A binder for this site must cover a largely helical surface where aromatic and aliphatic side chains lie among acidic and polar ones, burying the greasy groups without stranding the charges. The target is an AlpA family phage regulatory protein from Endozoicomonas, possibly a single domain of it, and the binder is a nanobody. None of these binders has been made or assayed, so every structure and binding effect is computed.

Target sequence: MNTEKQLWSIKRIADFLDLSVNYTRNVIVKQANFPEPRFSIIEVNGKKQKSKPRWIDTEISEWVSQEYCSQSEMEERQPAKRGRKRKVSDKLRI

Starting nanobody: QVQLVESGGSLVQPGGSLRLSCAASGRTSSLLVRGWFRQAPGKEREFVAAITILFGEENYADSAKGRFTLSRDNTKNTVYLQMNSLKPDDTAVYYCAALRFPGAGGNFVKQYYWGQGTQVTVSS

Co-folded model of the target and the binder:
Amino acid sequence: MNTEKQLWSIKRIADFLDLSVNYTRNVIVKQANFPEPRFSIIEVNGKKQKSKPRWIDTEISEWVSQEYCSQSEMEERQPAKRGRKRKVSDKLRI
Amino acid sequence: QVQLVESGGSLVQPGGSLRLSCAASGRTSSLLVRGWFRQAPGKEREFVAAITILFGEENYADSAKGRFTLSRDNTKNTVYLQMNSLKPDDTAVYYCAALRFPGAGGNFVKQYYWGQGTQVTVSS
């Protein structure tokens, strides 16, 4: 049976992940391997502009599955003191 | 707090079948993916199979495809691994695992909840 994909807002993603909206907006959707957002062209006050970002629900579920299926031991990111986006701690590998 | 308890590990002959169970208890509403890893003596733990909770999407390691099947009973918060056509190379401790994202300190963190493991032995 064919199931239509649905577009999720940040709030819907946060609900799905059981996380705060702010954490989802600032951390989750900014992960390098997180699905790319989709935009529509909308009109606001007579001007065309991009809508708020939306994500395809099945792509998000697939991302969660990819995070599960990682073959390596989970590596901790370095503490936030460096403002880092890197998810690998070289010291844990030694 | 989440607890995962595996059961069903046993000694079986090559070509045999075995069904593993993983019961989840505690705060299970936030578990997004459940599945199985295994670890043979002297080897690293490796992925076997997983199922997503919302869409029921299944993923299998190449070594499991066509022989192992996931299923679940949501009323019991239990995931099953049906293992058929077992081979000596399938000998390992099988671990149930569930994924969550704890969301702490502005950093990306993912965690697995692990069971204690159940031994599967396939004697040649």

Residues are numbered sequentially along each chain, without an antibody numbering scheme. Every mutation is in the nanobody and is made on the current lead, initially the starting design.

## Mutant 1: position 107

In CDR3, Asn107 hydrogen-bonds through its backbone to the target's Tyr23. Would you rate asparagine 107 to lysine as positive, negative or null for affinity?

Prediction: Strongly negative, most likely. The mutant has no reliable docking position. Lysine has the same backbone, so its length or positive charge may be the trouble.

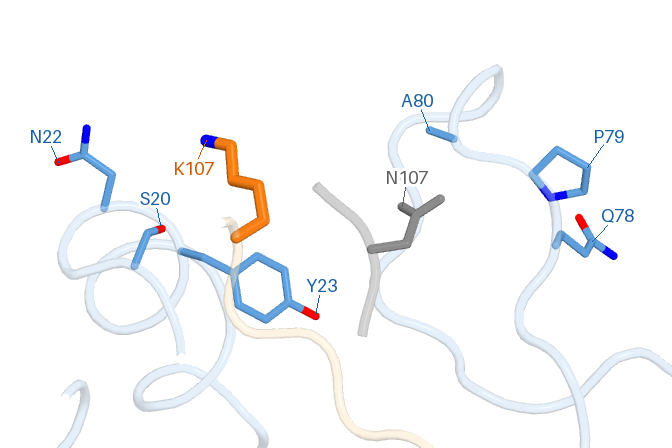
Asparagine 107 to lysine, overlaid near target Asn22 and Tyr23, with the old side chain gray, the new one orange and target residues blue. The close-ups each come from a single predicted structure, whose polar contacts are dashed; the description keeps to bonds found in a majority of the models.

## Mutant 2: position 111

Gln111, also in CDR3, has no lasting contact with the target. Where does glutamine 111 to methionine land relative to the current lead?

Prediction: Far below it. The model cannot settle on a binding mode, and the contacts do not explain why.

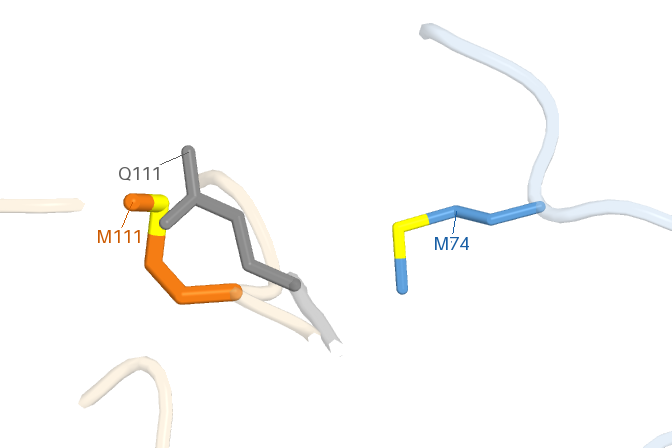
Glutamine 111 to methionine, overlaid near target Met74.

## Mutant 3: position 99

Leu99 in CDR3 rests against the target's Glu67 and Tyr68. How does leucine 99 to tyrosine change affinity?

Prediction: It probably lowers it sharply. No dependable complex emerges. A rigid ring with a polar tip may not fit a space that suits a branched aliphatic group.

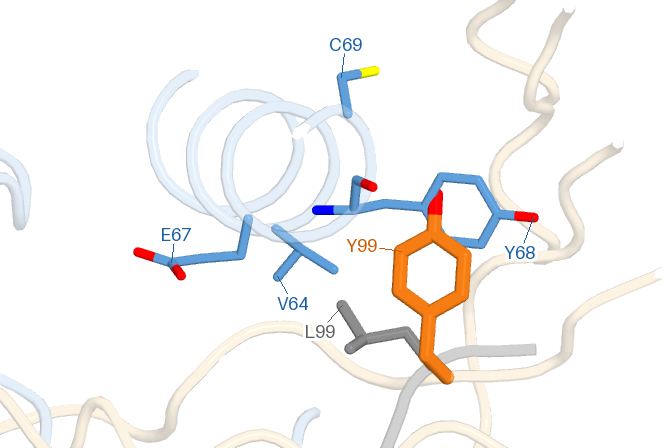
Leucine 99 to tyrosine, overlaid near target Glu67 and Tyr68.

## Mutant 4: position 110

Lys110 in CDR3 lies against the target's Glu67, forming a salt bridge with it and a hydrogen bond to its backbone. Is lysine 110 to arginine better, worse or the same for binding?

Prediction: Much worse. Its placement on the target becomes uncertain. The charge is preserved, so the broad guanidinium group may be unable to reproduce the geometry of lysine's compact amine.

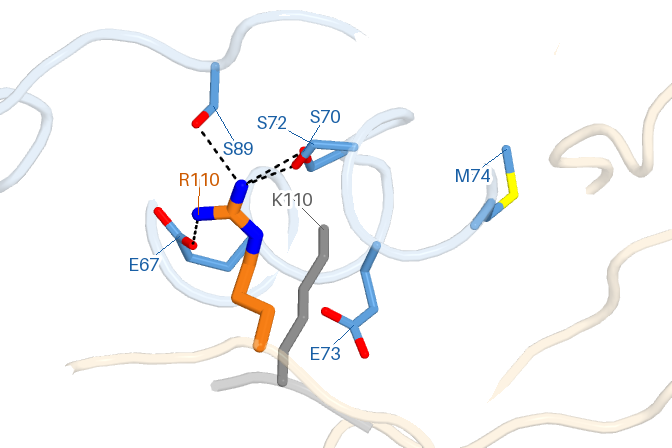
Lysine 110 to arginine, with target Glu67, Ser70 and Ser72.

## Mutant 5: position 59

Asn59 in CDR2 hydrogen-bonds to the target's Ser65. Does asparagine 59 to tyrosine count as positive, negative or null?

Prediction: Very negative, in all likelihood. No convincing pose is found. Tyrosine can form hydrogen bonds, but its hydroxyl probably reaches too far to replace the short amide.

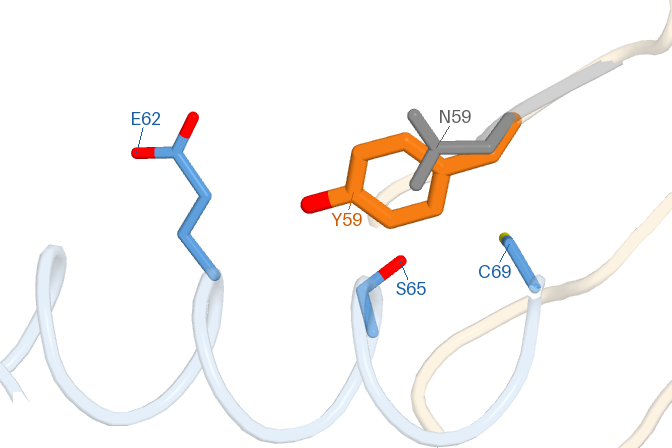
Asparagine 59 to tyrosine, overlaid near target Glu62, Ser65 and Cys69.

## Mutant 6: position 52

Thr52 in CDR2 only grazes the target's Ser61 and Ser65. Where does threonine 52 to valine fall against the current lead?

Prediction: Far above it, and this mutant becomes the lead. Val52 packs against the target's Val64 and Ser65, while the binder's Phe55 gains contact with target Trp8 and Phe16. Replacing a hydroxyl with a methyl keeps the shape and probably spares the cost of burying a polar group beside a hydrophobic patch.

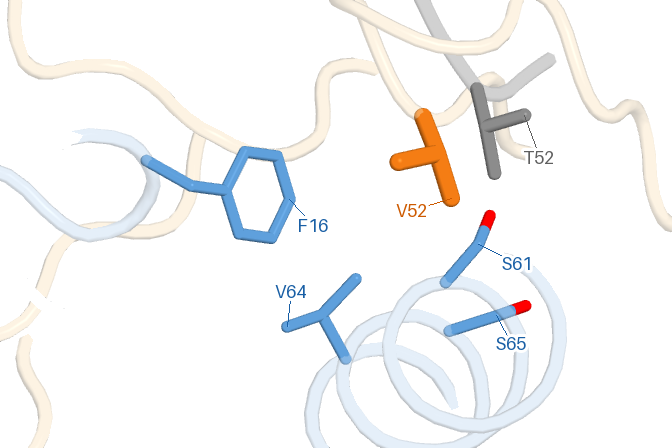
Threonine 52 to valine, with target Phe16, Ser61, Val64 and Ser65.

## Mutant 7: position 106

Gly106 in CDR3 brushes the target's Val27. What does glycine 106 to leucine do to affinity?

Prediction: It probably cuts it severely. The nanobody no longer docks in a well-defined way. There may be no room for a side chain, or the loop may need backbone angles that glycine adopts most easily.

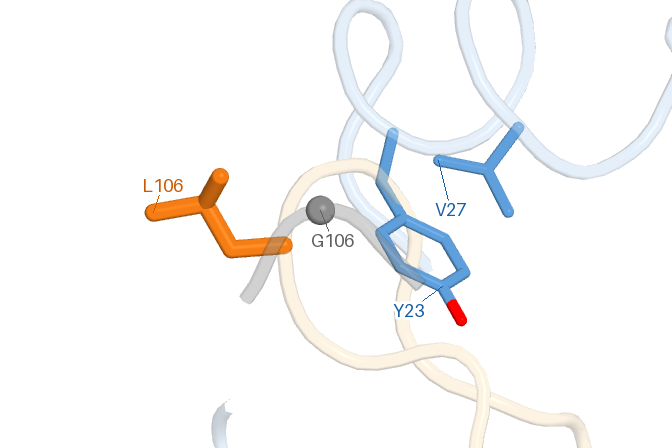
Glycine 106 to leucine, overlaid near target Tyr23 and Val27.

## Mutant 8: positions 32, 105 and 110

Leu32 in CDR1 contacts the target's Leu17, Gly105 in CDR3 skims target Tyr23, and Lys110 pairs with target Glu67. Is binding better, worse or the same with leucine 32 to arginine, glycine 105 to methionine and lysine 110 to arginine together?

Prediction: Far worse. The complex cannot be modelled with confidence. Arg110 was damaging alone on the starting design and could suffice here, so the other two mutations cannot be judged.

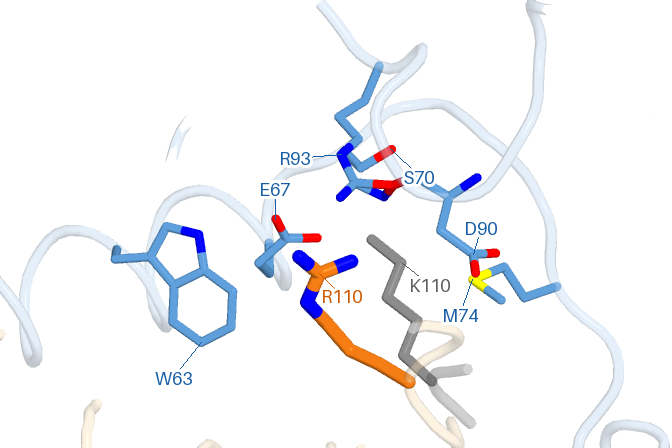
Lysine 110 to arginine, overlaid near target Trp63, Glu67 and Ser70.

## Mutant 9: position 112

Tyr112 in CDR3 hydrogen-bonds to the backbone of the target's Glu67 and Tyr68, and leans on target Tyr68 and Met74. Would you call tyrosine 112 to tryptophan positive, negative or null?

Prediction: Heavily negative, most likely. The binding mode is left unresolved. Tryptophan is still aromatic, but its fused rings may be too wide for this spot.

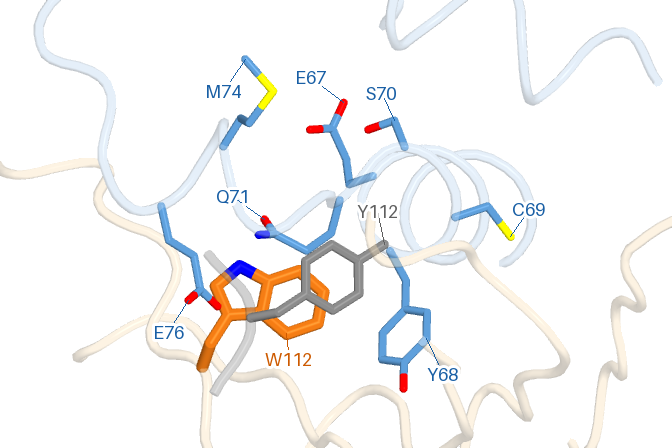
Tyrosine 112 to tryptophan, with target Glu67, Tyr68 and Met74.

## Mutant 10: positions 57, 99 and 112

Glu57 in CDR2 touches the target's Ser61 and Glu62, hydrogen-bonding to the first and sharing a negative charge with the second. Leu99 and Tyr112 both contact target Tyr68. Where do glutamate 57 to aspartate, leucine 99 to histidine and tyrosine 112 to tryptophan together land relative to the current lead?

Prediction: Far below it. No trustworthy arrangement appears. Trp112 alone has a similar effect, leaving the contributions of Asp57 and His99 unknown.

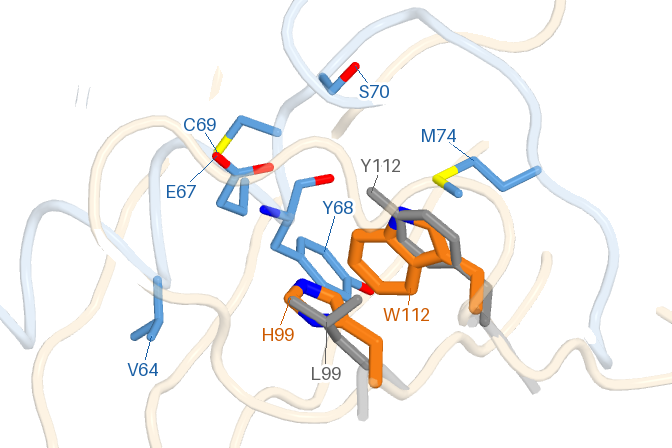
Tyrosine 112 to tryptophan and leucine 99 to histidine, overlaid near target Glu67 and Tyr68.

## Mutant 11: position 32

In the current lead, Leu32 of CDR1 sits against the target's Leu17. How does leucine 32 to valine affect affinity?

Prediction: It probably raises it, and the mutation is carried forward. The pose shifts, and Val32 meets the target's Phe16, Leu17 and Val64. The binder's Phe37 also reaches target Gln71, and its Phe101 reaches target Val64. A shorter hydrophobic side chain seems to let the surfaces fit more closely.

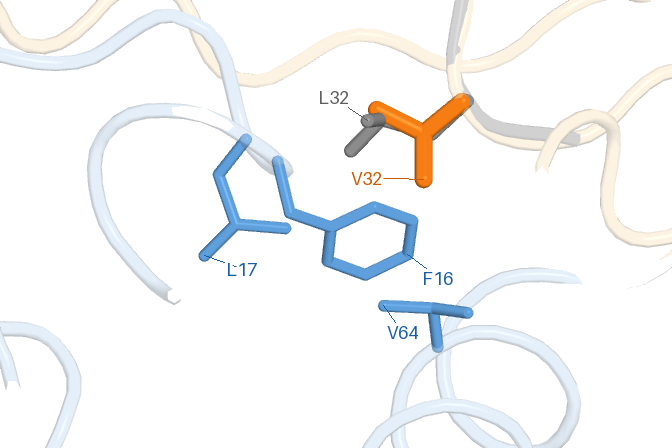
Leucine 32 to valine, overlaid with target Phe16, Leu17 and Val64.

## Mutant 12: position 112

Tyr112 retains its hydrogen bonds to the target backbone and now lies against target Tyr68 and Gln71. Is tyrosine 112 to methionine better, worse or the same?

Prediction: Much worse. The model finds no credible fit. A flexible chain probably cannot supply the flat packing surface of a six-membered aromatic ring.

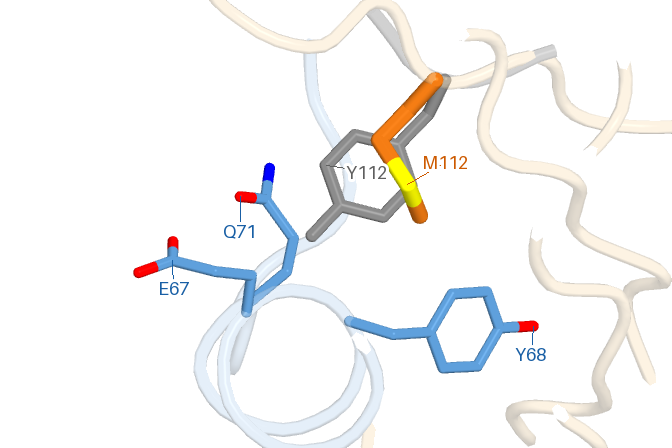
Tyrosine 112 to methionine, overlaid near target Glu67, Tyr68 and Gln71.

## Mutant 13: position 97

Ala97, at the base of CDR3, touches the target's Tyr68 and hydrogen-bonds to it through its own backbone. Is alanine 97 to leucine positive, negative or null for affinity?

Prediction: Strongly negative, most likely. The docking becomes unreliable. Target Tyr68 is closely surrounded by nanobody residues, and leucine may intrude on the space it needs.

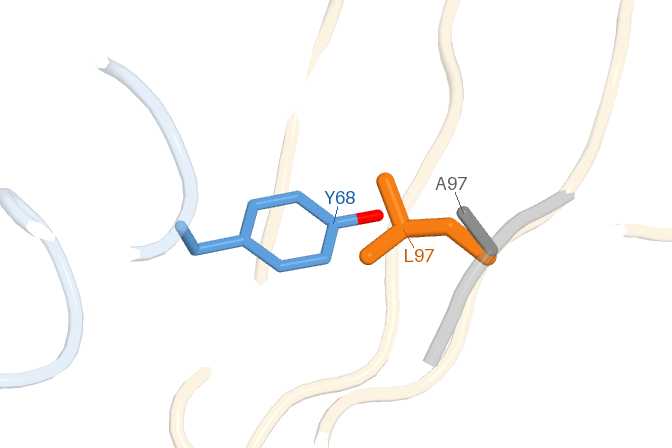
Alanine 97 to leucine, overlaid near target Tyr68.

## Mutant 14: position 97

The lead still has Ala97 against the target's Tyr68. Where does alanine 97 to tyrosine stand relative to it?

Prediction: Far below. Here too, the pose is undetermined. Aliphatic and aromatic replacements fare alike, which suggests that size is the constraint.

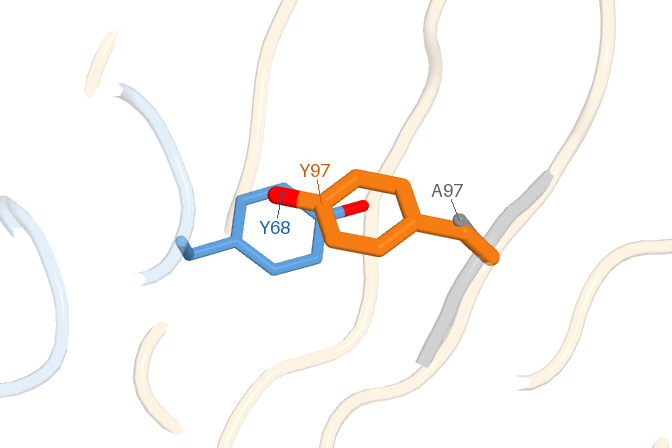
Alanine 97 to tyrosine, overlaid near target Tyr68.

## Mutant 15: position 108

Phe108 in CDR3 nestles among the target's Ile28, Gln31, Trp63 and Glu67. How does phenylalanine 108 to asparagine change affinity?

Prediction: It probably lowers it greatly. The pose moves, and Asn108 instead touches and hydrogen-bonds to target Tyr23. The binder's Asn107 loses its bond to that tyrosine, and its Phe37 leaves target Gln71. A new hydrogen bond apparently cannot repay the loss of a well-packed ring.

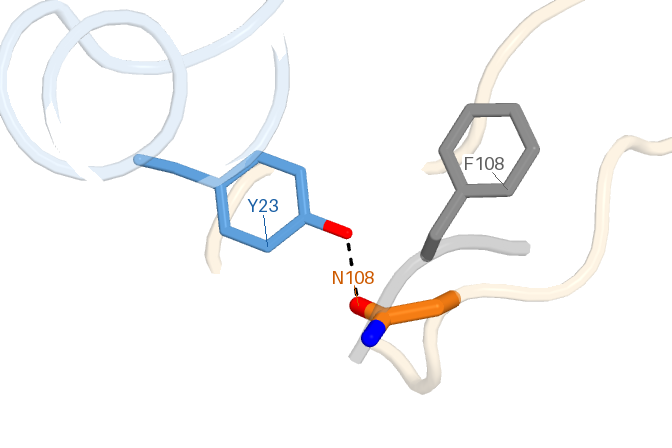
Phenylalanine 108 to asparagine, overlaid with target Tyr23.

## Mutant 16: positions 54, 57 and 112

Leu54 in CDR2 contacts the target's Trp8 and Phe16. Glu57 hydrogen-bonds to target Ser61 near the like-charged Glu62, and Tyr112 bonds to the backbone of target Glu67 and Tyr68. Is the combination of leucine 54 to glutamate, glutamate 57 to threonine and tyrosine 112 to phenylalanine better, worse or the same?

Prediction: Better, and all three mutations join the lead. Glu54 forms a salt bridge with target Arg12 while still touching Phe16. Thr57 makes only glancing contact with target Ser61 and removes the charge beside Glu62. Phe112 gives up the hydrogen bonds but packs along target Tyr68, Gln71, Ser72 and Glu73, and the binder's framework Trp114 gains a hydrogen bond to that glutamate. Better charge matching and ring packing could both help, but no single mutation can be credited.

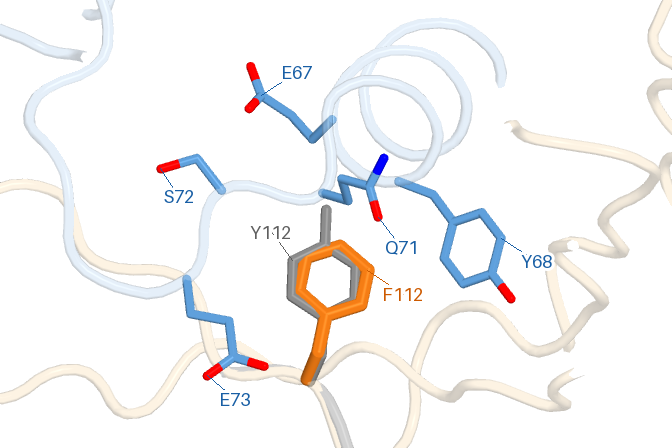
Tyrosine 112 to phenylalanine, overlaid with target Tyr68, Gln71, Ser72 and Glu73.

## Mutant 17: position 107

The backbone of Asn107 still bonds to the target's Tyr23. Would you rate asparagine 107 to aspartate as positive, negative or null?

Prediction: Null, most likely, so the lead is unchanged. Asp107 keeps the backbone bond, although the binder's Trp114 loses its bond to target Glu73. Aspartate resembles asparagine in size, which may be why it is tolerated where lysine was not.

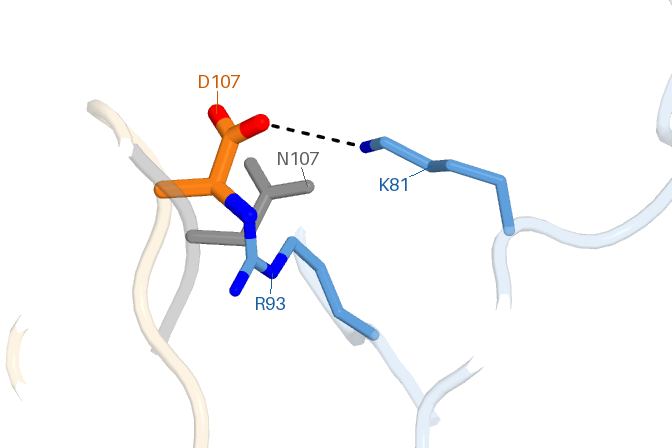
Asparagine 107 to aspartate, with target Lys81 and Arg93.

## Mutant 18: position 30

Ser30 in CDR1 rests against the target's Asp18. Where does serine 30 to threonine land relative to the current lead?

Prediction: On par, and the lead keeps its serine. Thr30 only just reaches Asp18, so the extra methyl seems to add nothing useful.

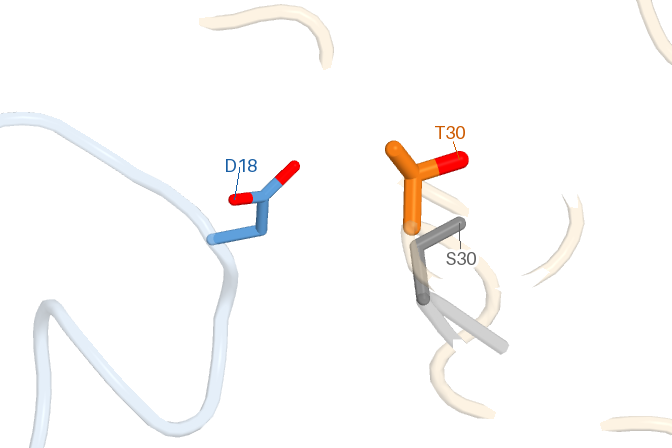
Serine 30 to threonine, with target Asp18.

## What the predictions favor

The best design is mutant 16, which carries Val32, Val52, Glu54, Thr57 and Phe112. It has a confidently modelled interface and is predicted to bind far better than the starting nanobody.

Final nanobody: QVQLVESGGSLVQPGGSLRLSCAASGRTSSLVVRGWFRQAPGKEREFVAAIVIEFGTENYADSAKGRFTLSRDNTKNTVYLQMNSLKPDDTAVYYCAALRFPGAGGNFVKQFYWGQGTQVTVSS

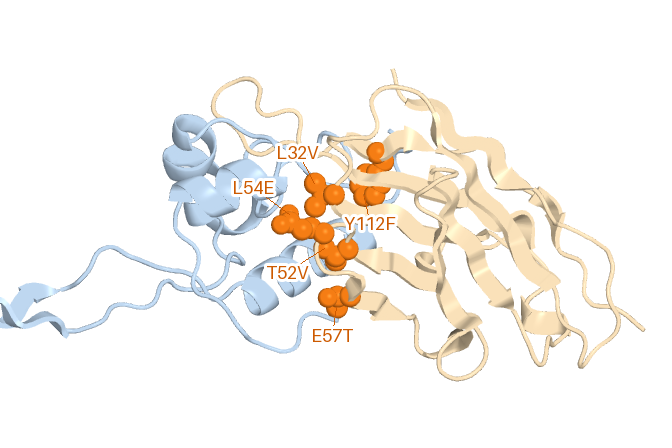
The final complex, with the target pale blue, the binder pale orange and side chains that differ from the start as orange spheres.

The predictions favor a binder that encloses the target's Tyr68. Binder Val33, Phe37, Phe47, Ala50, Ala97, Leu99 and Phe112 surround it, and the backbone at positions 35, 36 and 97 supplies hydrogen bonds. Position 97 should stay small and 99 aliphatic, while 112 suits a single six-membered ring.

The target's hydrophobic patch of Phe16, Leu17 and Val64 favors compact valines at binder positions 32 and 52. Binder Phe55 and Phe101 extend that cover, and Phe108 supplies a ring against target Ile28 and Trp63.

Among polar contacts, the models favor lysine at 110 for target Glu67, asparagine at 59 for target Ser65, and asparagine or aspartate at 107. An acid at 54 facing target Arg12 and a neutral residue at 57 are supported only together with Phe112.

They disfavor added bulk at 59, 97, 99 and 106, lysine at 107, arginine at 110, methionine at 111, tryptophan or methionine at 112, and a small polar residue in place of the ring at 108.